# A nanobody interface on an Arthrobacter DUF6504 protein

A tryptophan on a loop was the only aromatic residue at the site studied on the target, a DUF6504 family protein from Arthrobacter. Much of the remaining site consisted of strands bearing aspartates, arginines and small hydrophobic side chains.

Target sequence: MLDVDERVVVRTTPDGRPLGFEWRDRQYRSTETPLRFYTRRPWWAEQSRIQKGIGPQVLETETWRITASGRGRSAERVFELVRDDADWVLARILG

Starting nanobody (VHH) sequence: QVQLVETGGGLVQPGGSLRLSCAASGFTISNLSMGWARQVPGKGLEWVSRIFSDGYLSYQDSVKGRFTISRDNAKSTVYLQMNSLKPEDTAVYYCAKRWYDGGTLKVLWGQGTQVTVSS

In silico complex, binder last:
Amino acid sequence: MLDVDERVVVRTTPDGRPLGFEWRDRQYRSTETPLRFYTRRPWWAEQSRIQKGIGPQVLETETWRITASGRGRSAERVFELVRDDADWVLARILG
Amino acid sequence: QVQLVETGGGLVQPGGSLRLSCAASGFTISNLSMGWARQVPGKGLEWVSRIFSDGYLSYQDSVKGRFTISRDNAKSTVYLQMNSLKPEDTAVYYCAKRWYDGGTLKVLWGQGTQVTVSS
Repeated sequence: MLDVDERVVVRTTPDGRPLGFEWRDRQYRSTETPLRFYTRRPWWAEQSRIQKGIGPQVLETETWRITASGRGRSAERVFELVRDDADWVLARILG
Repeated sequence: QVQLVETGGGLVQPGGSLRLSCAASGFTISNLSMGWARQVPGKGLEWVSRIFSDGYLSYQDSVKGRFTISRDNAKSTVYLQMNSLKPEDTAVYYCAKRWYDGGTLKVLWGQGTQVTVSS
């Protein structure tokens, strides 16, 4: 497992499913159906001084687990991509 | 001691401008992902703007073209220039250091500064 935390450019279907991405000048292509899940945290979990209000009580992070390989004969690896509004972050590499 | 302290909030008329400052102490802000979030009264917390570790700038759609995030590494300070302010921008604004650890978003929050846009 490798923590990365780098912005990446992701190619998606029209409905937002990642098909591939570019990382450190290499193109990666999804080789299996990506898995989407959400990581949820209360917005006050790490800071007691943030005032509670009506409305969303959590910071919700849309995460995709994608199996992908680089161009050529590179081995498949498992990547976690986080959707952050209009931007994507490669959060970590699992294997 | 690691902390973030926001200043520059206040009362301003619609169409006005404010510049928020976020002073970091106890760590270096260069090459870090930093951002601004806000909490509108009676609502939850939402991200407003970010500067990524690679220097890329990102904005919530409702503030694009009006707000500008920047940083001054020599002063360990992140700024949010807010122009053409609207009543809906009224909120407590928080500076944040943000990172992903094990796929989980981690955030160090500042104390917050109130921005009120009203006639």

All structures were computed, and the effect of each substitution was judged from the predicted interface without any measurement. Residues were numbered sequentially along each chain, rather than by an antibody scheme. Each variant was made from, and compared with, the best design up to that point, called the parent sequence.

## CDR2 and CDR3 on the target's strands

The first variant was F52V+S58R+R98N+V107N. In the parent sequence, binder F52 rested against target R7 and D87, S58 hydrogen-bonded to target D87, R98 formed a salt bridge with target D84, and V107 grazed target E46 and Q47. Predicted affinity fell, and the nanobody could not be placed reliably. Losing partners for the target's aspartates was a plausible cause, although no single substitution could be blamed.

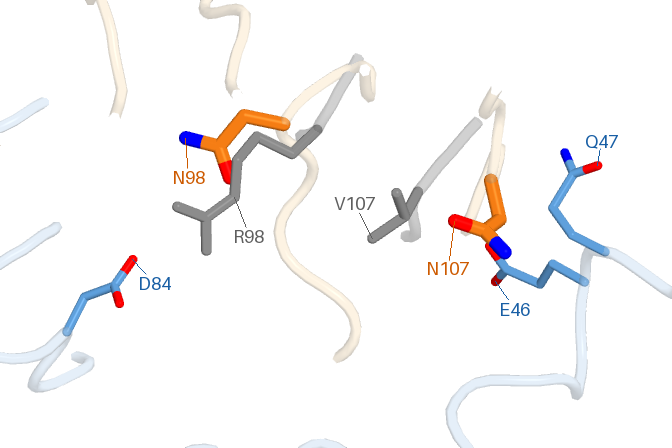
V107N and R98N laid onto the parent pose near target E46, Q47 and D84, with old side chains in gray, new ones in orange and target residues in blue. The close-ups each come from a single predicted structure, whose polar contacts are dashed; the description keeps to bonds found in a majority of the models.

V107I added a carbon to the CDR3 valine lying at the edge of target E46 and Q47. Predicted binding was essentially unchanged, and the parent sequence was kept. The isoleucine only brushed target E46, suggesting that the extra bulk found little to fill.

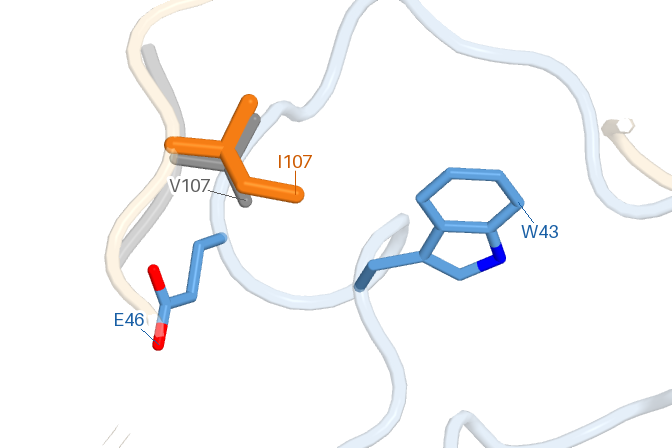
V107I beside target W43 and E46.

F52H+V107N placed polar side chains at the binder's contact with target R7 and D87 and at its marginal contact with target E46 and Q47. The pair was predicted to impair binding and gave no dependable pose. Histidine, smaller and more polar than phenylalanine, may have covered the arginine less well, but the asparagine could also have contributed.

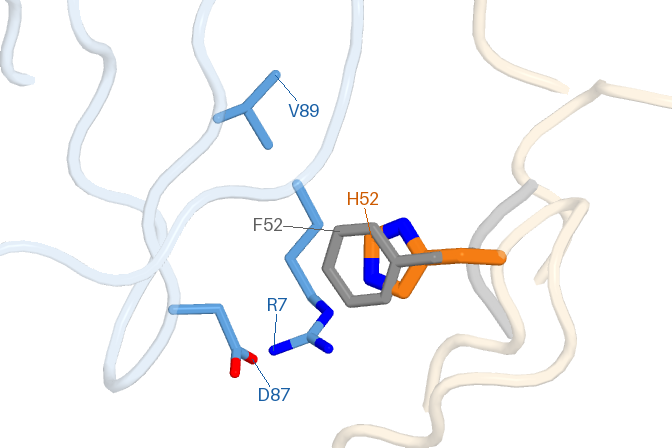
F52H laid onto the parent pose, with target R7, D87 and V89.

R50I+F52L+D101Y+G103S altered both loops. In CDR2, R50 had paired with target D84 and F52 had lain against target R7 and D87. In CDR3, D101 had sat near the like charge of target D3, and G103 had skimmed target E80, A91 and R92. Predicted affinity declined, leaving the binding geometry uncertain. Any relief of charge repulsion was perhaps outweighed by losing a salt bridge and an aromatic ring.

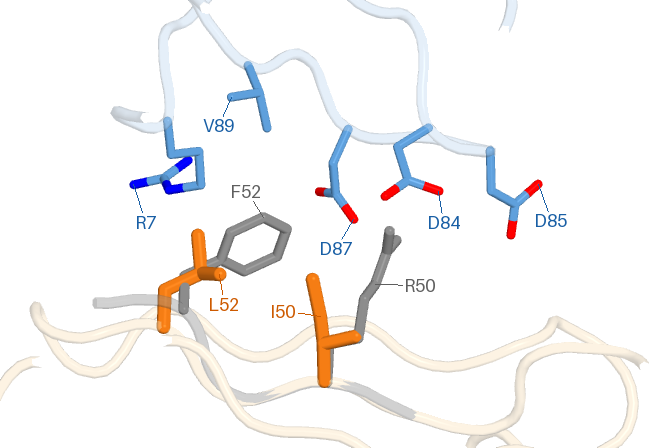
F52L and R50I overlaid on the parent pose among target R7, D84, D85, D87 and V89.

Y100F+G103S removed the hydroxyl from the binder tyrosine that covered target D5, V82, V89 and A91, and added a side chain near target E80, A91 and R92. Binding was predicted to weaken, and no reliable complex emerged. The hydroxyl may have served a polar role, or the loop may have needed the backbone freedom of glycine.

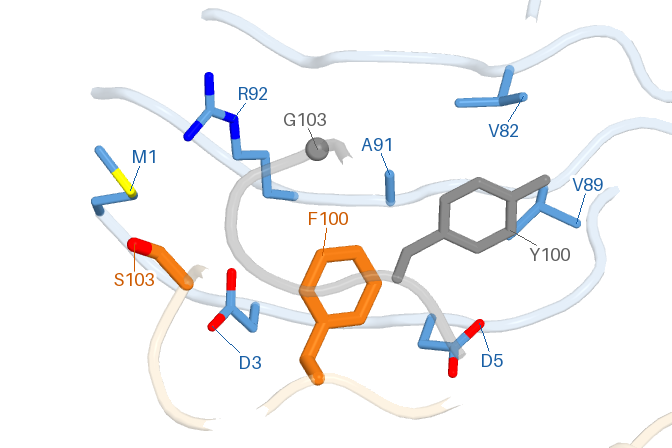
Y100F and G103S laid onto the parent pose near target D3, D5, V82, V89, A91 and R92.

Y56R exchanged a CDR2 tyrosine that leaned against target R7. This substitution alone lowered predicted affinity. The new contacts could not be assigned, but the likely problem was that a ring suited to lying against arginine had given way to a repelling positive charge.

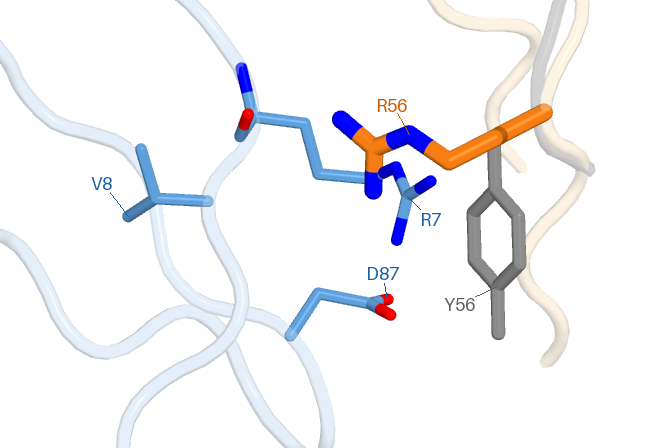
Y56R overlaid on the parent pose beside target R7, V8 and D87.

W99Y reduced the size of a CDR3 aromatic residue that made only glancing contact with target D5. It was predicted to impair binding, and the pose became uncertain. So slight a contact did not explain the loss, although the tryptophan may have supported the shape of the loop.

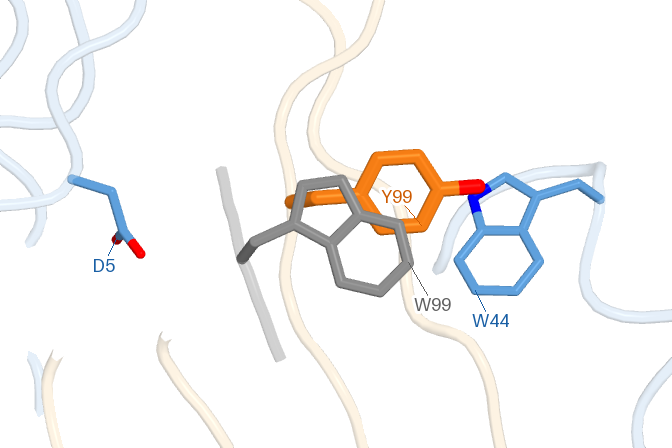
W99Y with target D5 and W44.

S58D+R98N+W99Y+Y100R changed, respectively, the binder's hydrogen bond to target D87, its salt bridge to target D84, its light contact with target D5, and its ring over target D5, V82, V89 and A91. Predicted affinity fell, with no trustworthy pose, so the starting design remained the parent sequence. An acid facing an aspartate and a charge over a hydrophobic patch were both probable liabilities.

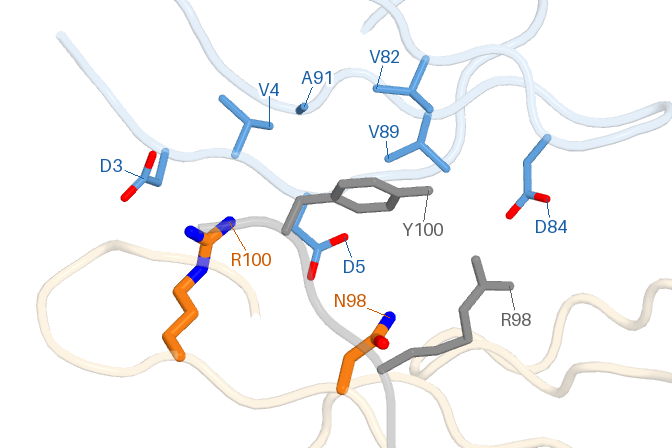
Y100R and R98N laid onto the parent pose near target D5, V82, D84, V89 and A91.

## The surfaces around target R7, D3 and R41

F52W+D101S enlarged the binder ring against target R7 and D87 and removed the negative charge beside target D3. The combination was predicted to improve binding and became the parent sequence. Binder W52 kept the earlier contacts and extended to target D84 and V89, while S101 hydrogen-bonded to target D3. Broader packing and the exchange of repulsion for a hydrogen bond could each have helped, but their shares were not separated.

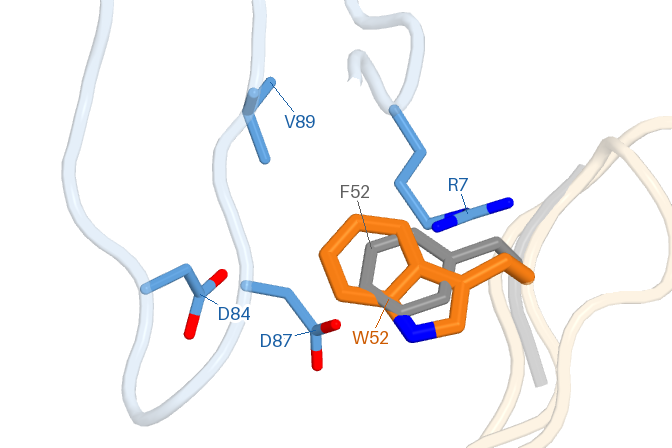
F52W among target R7, D84, D87 and V89.

W52Y+R98Y+S101T+V107M was built on this new parent. There, binder W52 spanned target R7, D84, D87 and V89, R98 paired with target D84, S101 bonded to target D3, and V107 just reached target Q47. Predicted affinity fell sharply, and no pose could be trusted. Loss of the R98 salt bridge was a reasonable suspect, though it was not tested alone.

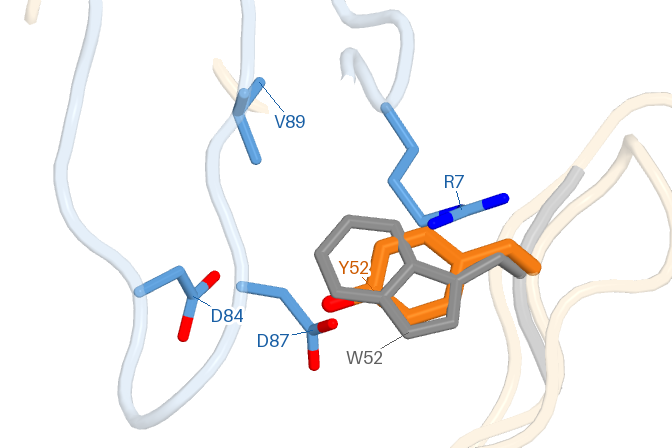
W52Y laid onto the parent pose, with target R7, D84, D87 and V89.

S58A+T104K replaced the binder serine bonded to target D87 and the threonine resting on target R41. Modelled binding weakened, and the complex was poorly defined. Alanine could not supply the side-chain hydrogen bond, and lysine presumably brought a positive charge close to the arginine. Either might have accounted for the result.

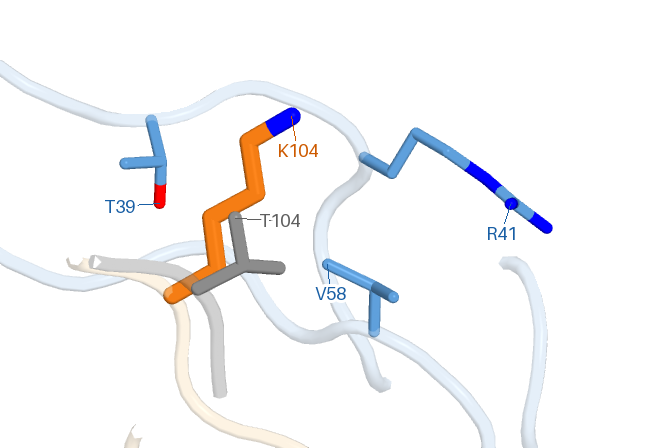
T104K near target T39, R41 and V58.

W52D+D54W+W99R+L105E redistributed charge and bulk. Binder W52 had covered target R7, D84, D87 and V89, and D54 had formed a salt bridge with that same arginine. Binder W99 had lightly met target D5, as L105 had target R41 and L59. The variant was predicted to impair binding severely and yielded no reliable placement. The CDR2 substitutions offered the readiest explanation, since they put an acid among aspartates and deprived target R7 of its countercharge.

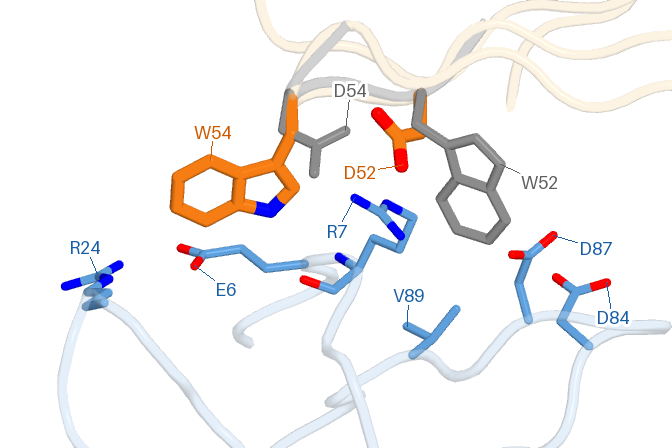
W52D and D54W overlaid on the parent pose near target R7, D84, D87 and V89.

## The target's aspartates and the loops facing them

W52Y, on its own, changed the binder ring lying across target R7, D84, D87 and V89. Predicted affinity rose markedly, and the variant became the parent sequence. The tyrosine stayed against target R7 and D87 and formed hydrogen bonds to target D84 and D87, while binder R50 gained packing against target D84. A ring tipped with a hydroxyl appeared well matched to an arginine flanked by carboxylates. The large loss with W52Y+R98Y+S101T+V107M therefore probably arose from the accompanying substitutions.

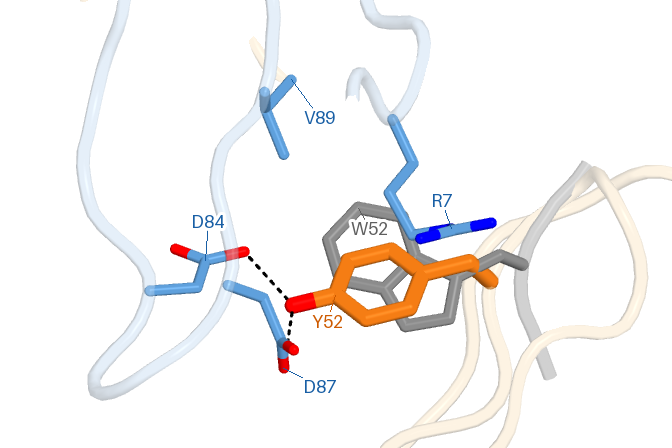
W52Y with target R7, D84, D87 and V89.

T28S+N31S+L32G+S101D altered three CDR1 residues that had no consistent contact with the target, together with the CDR3 serine bonded to target D3. A steep fall in predicted affinity followed. Binder D101 again faced the like charge of target D3, G32 grazed target D5, and V107 settled against target R41. Binder L45 lost its packing against target W43, and Y100 lost a hydrogen bond to target D84. Renewed repulsion fitted the earlier gain with F52W+D101S, although glycine might also have loosened CDR1.

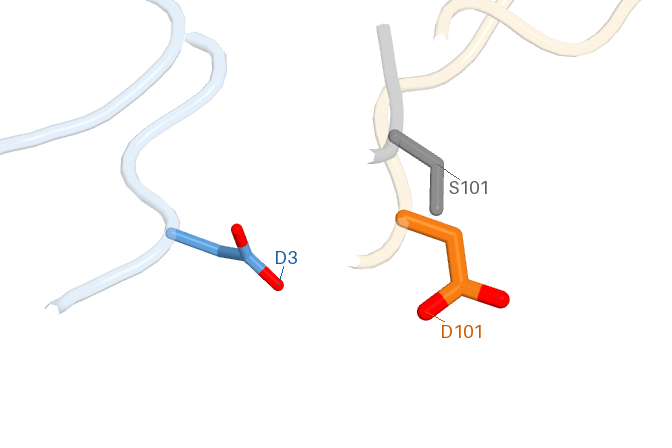
S101D beside target D3.

In L32Y+R50K+Y52W+V107I, only the first position had lacked a steady contact. Binder R50 had lain against target D84 and by now formed its salt bridge with target D85. Binder Y52 had engaged target R7, D84 and D87, and V107 had made a backbone hydrogen bond to target Q47. Together the substitutions were predicted to improve binding, and all were carried forward.

Binder K50 formed salt bridges with both target D84 and D85, and W52 packed across target R7, D84, D87 and V89. Binder I107 lightly met target R41, Q47 and L59, while Y32 still had no regular partner. Elsewhere, framework W47 gained contact with target W43, and binder D54 lost its packing against target R7 but kept the salt bridge. Because tryptophan had been much less favorable than tyrosine in the direct comparison, the other substitutions probably offset that cost or altered the preference. Lysine's pairing with the adjacent aspartates was a plausible contributor, but no variant isolated it.

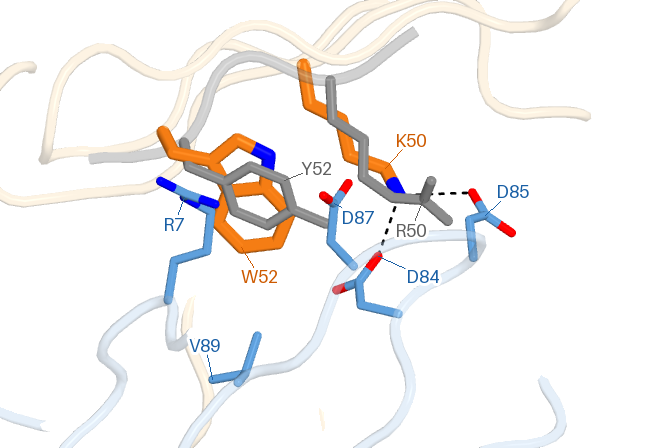
Y52W and R50K among target R7, D84, D85, D87 and V89.

D54T+R98K+S101P+G103H replaced the binder's salt-bridge partners for target R7 and D84, its serine bonded to target D3, and a glycine loosely bordered by target D3, T63, E80, V82 and R92. Predicted affinity dropped substantially, no credible pose was found, and the parent sequence was retained. Besides the likely loss of polar contacts, proline may have distorted CDR3, and histidine may have lacked room.

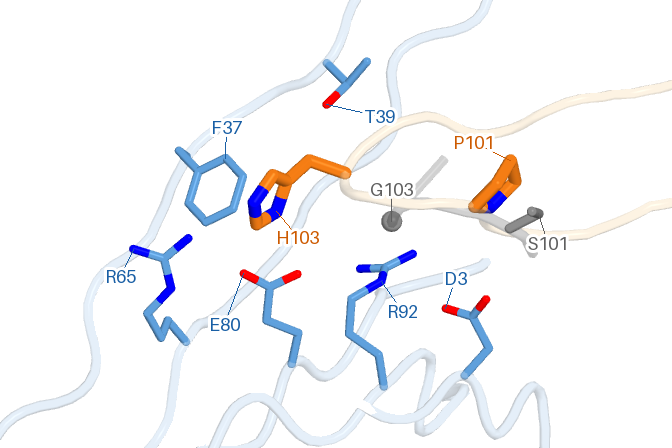
G103H and S101P laid onto the parent pose near target D3, T39, E80 and R92.

## The interface as a whole

The best design overall came from the L32Y+R50K+Y52W+V107I variant and differed from the start by L32Y+R50K+F52W+D101S+V107I. Its predicted binding was far better than that of the starting nanobody, and its interface was modelled with confidence.

Final sequence: QVQLVETGGGLVQPGGSLRLSCAASGFTISNYSMGWARQVPGKGLEWVSKIWSDGYLSYQDSVKGRFTISRDNAKSTVYLQMNSLKPEDTAVYYCAKRWYSGGTLKILWGQGTQVTVSS

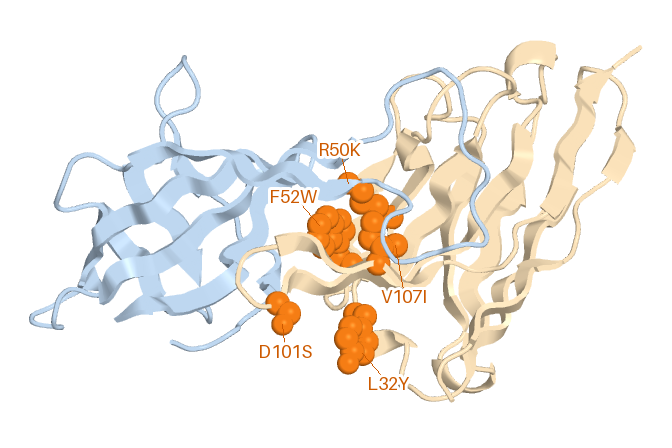
The whole final complex, with the target in pale blue, the binder in pale orange and the side chains that differ from the start as orange spheres.

The predictions favored a binder that matched the target's charges locally. Binder K50 and R98 supplied positive charge to target D84, with K50 also reaching D85, while binder D54 answered target R7. Small, neutral hydrogen-bonding side chains, S58 and S101, faced target D87 and D3 respectively.

Aromatic residues provided much of the packing. Binder position 52 was best served by tyrosine or tryptophan, with tyrosine ahead in the only direct comparison and untested alongside K50. Binder Y56 lay against target R7, and Y100 covered target V82, V89 and A91 while bonding to D84. Tryptophan was preferred to tyrosine at binder position 99 despite its slight contact. Framework L45, W47, Y94 and W109 gathered around target W43 and I50, although they were never varied.

The predictions argued against an acid at binder position 52, 58 or 101, a positive charge at 56, 100 or 104, and replacement of R98 or G103. Of these warnings, only the one at position 56 rested on a single substitution. Overall, they favored keeping the aromatic contacts intact and giving each target aspartate a positive charge or a hydrogen-bond donor.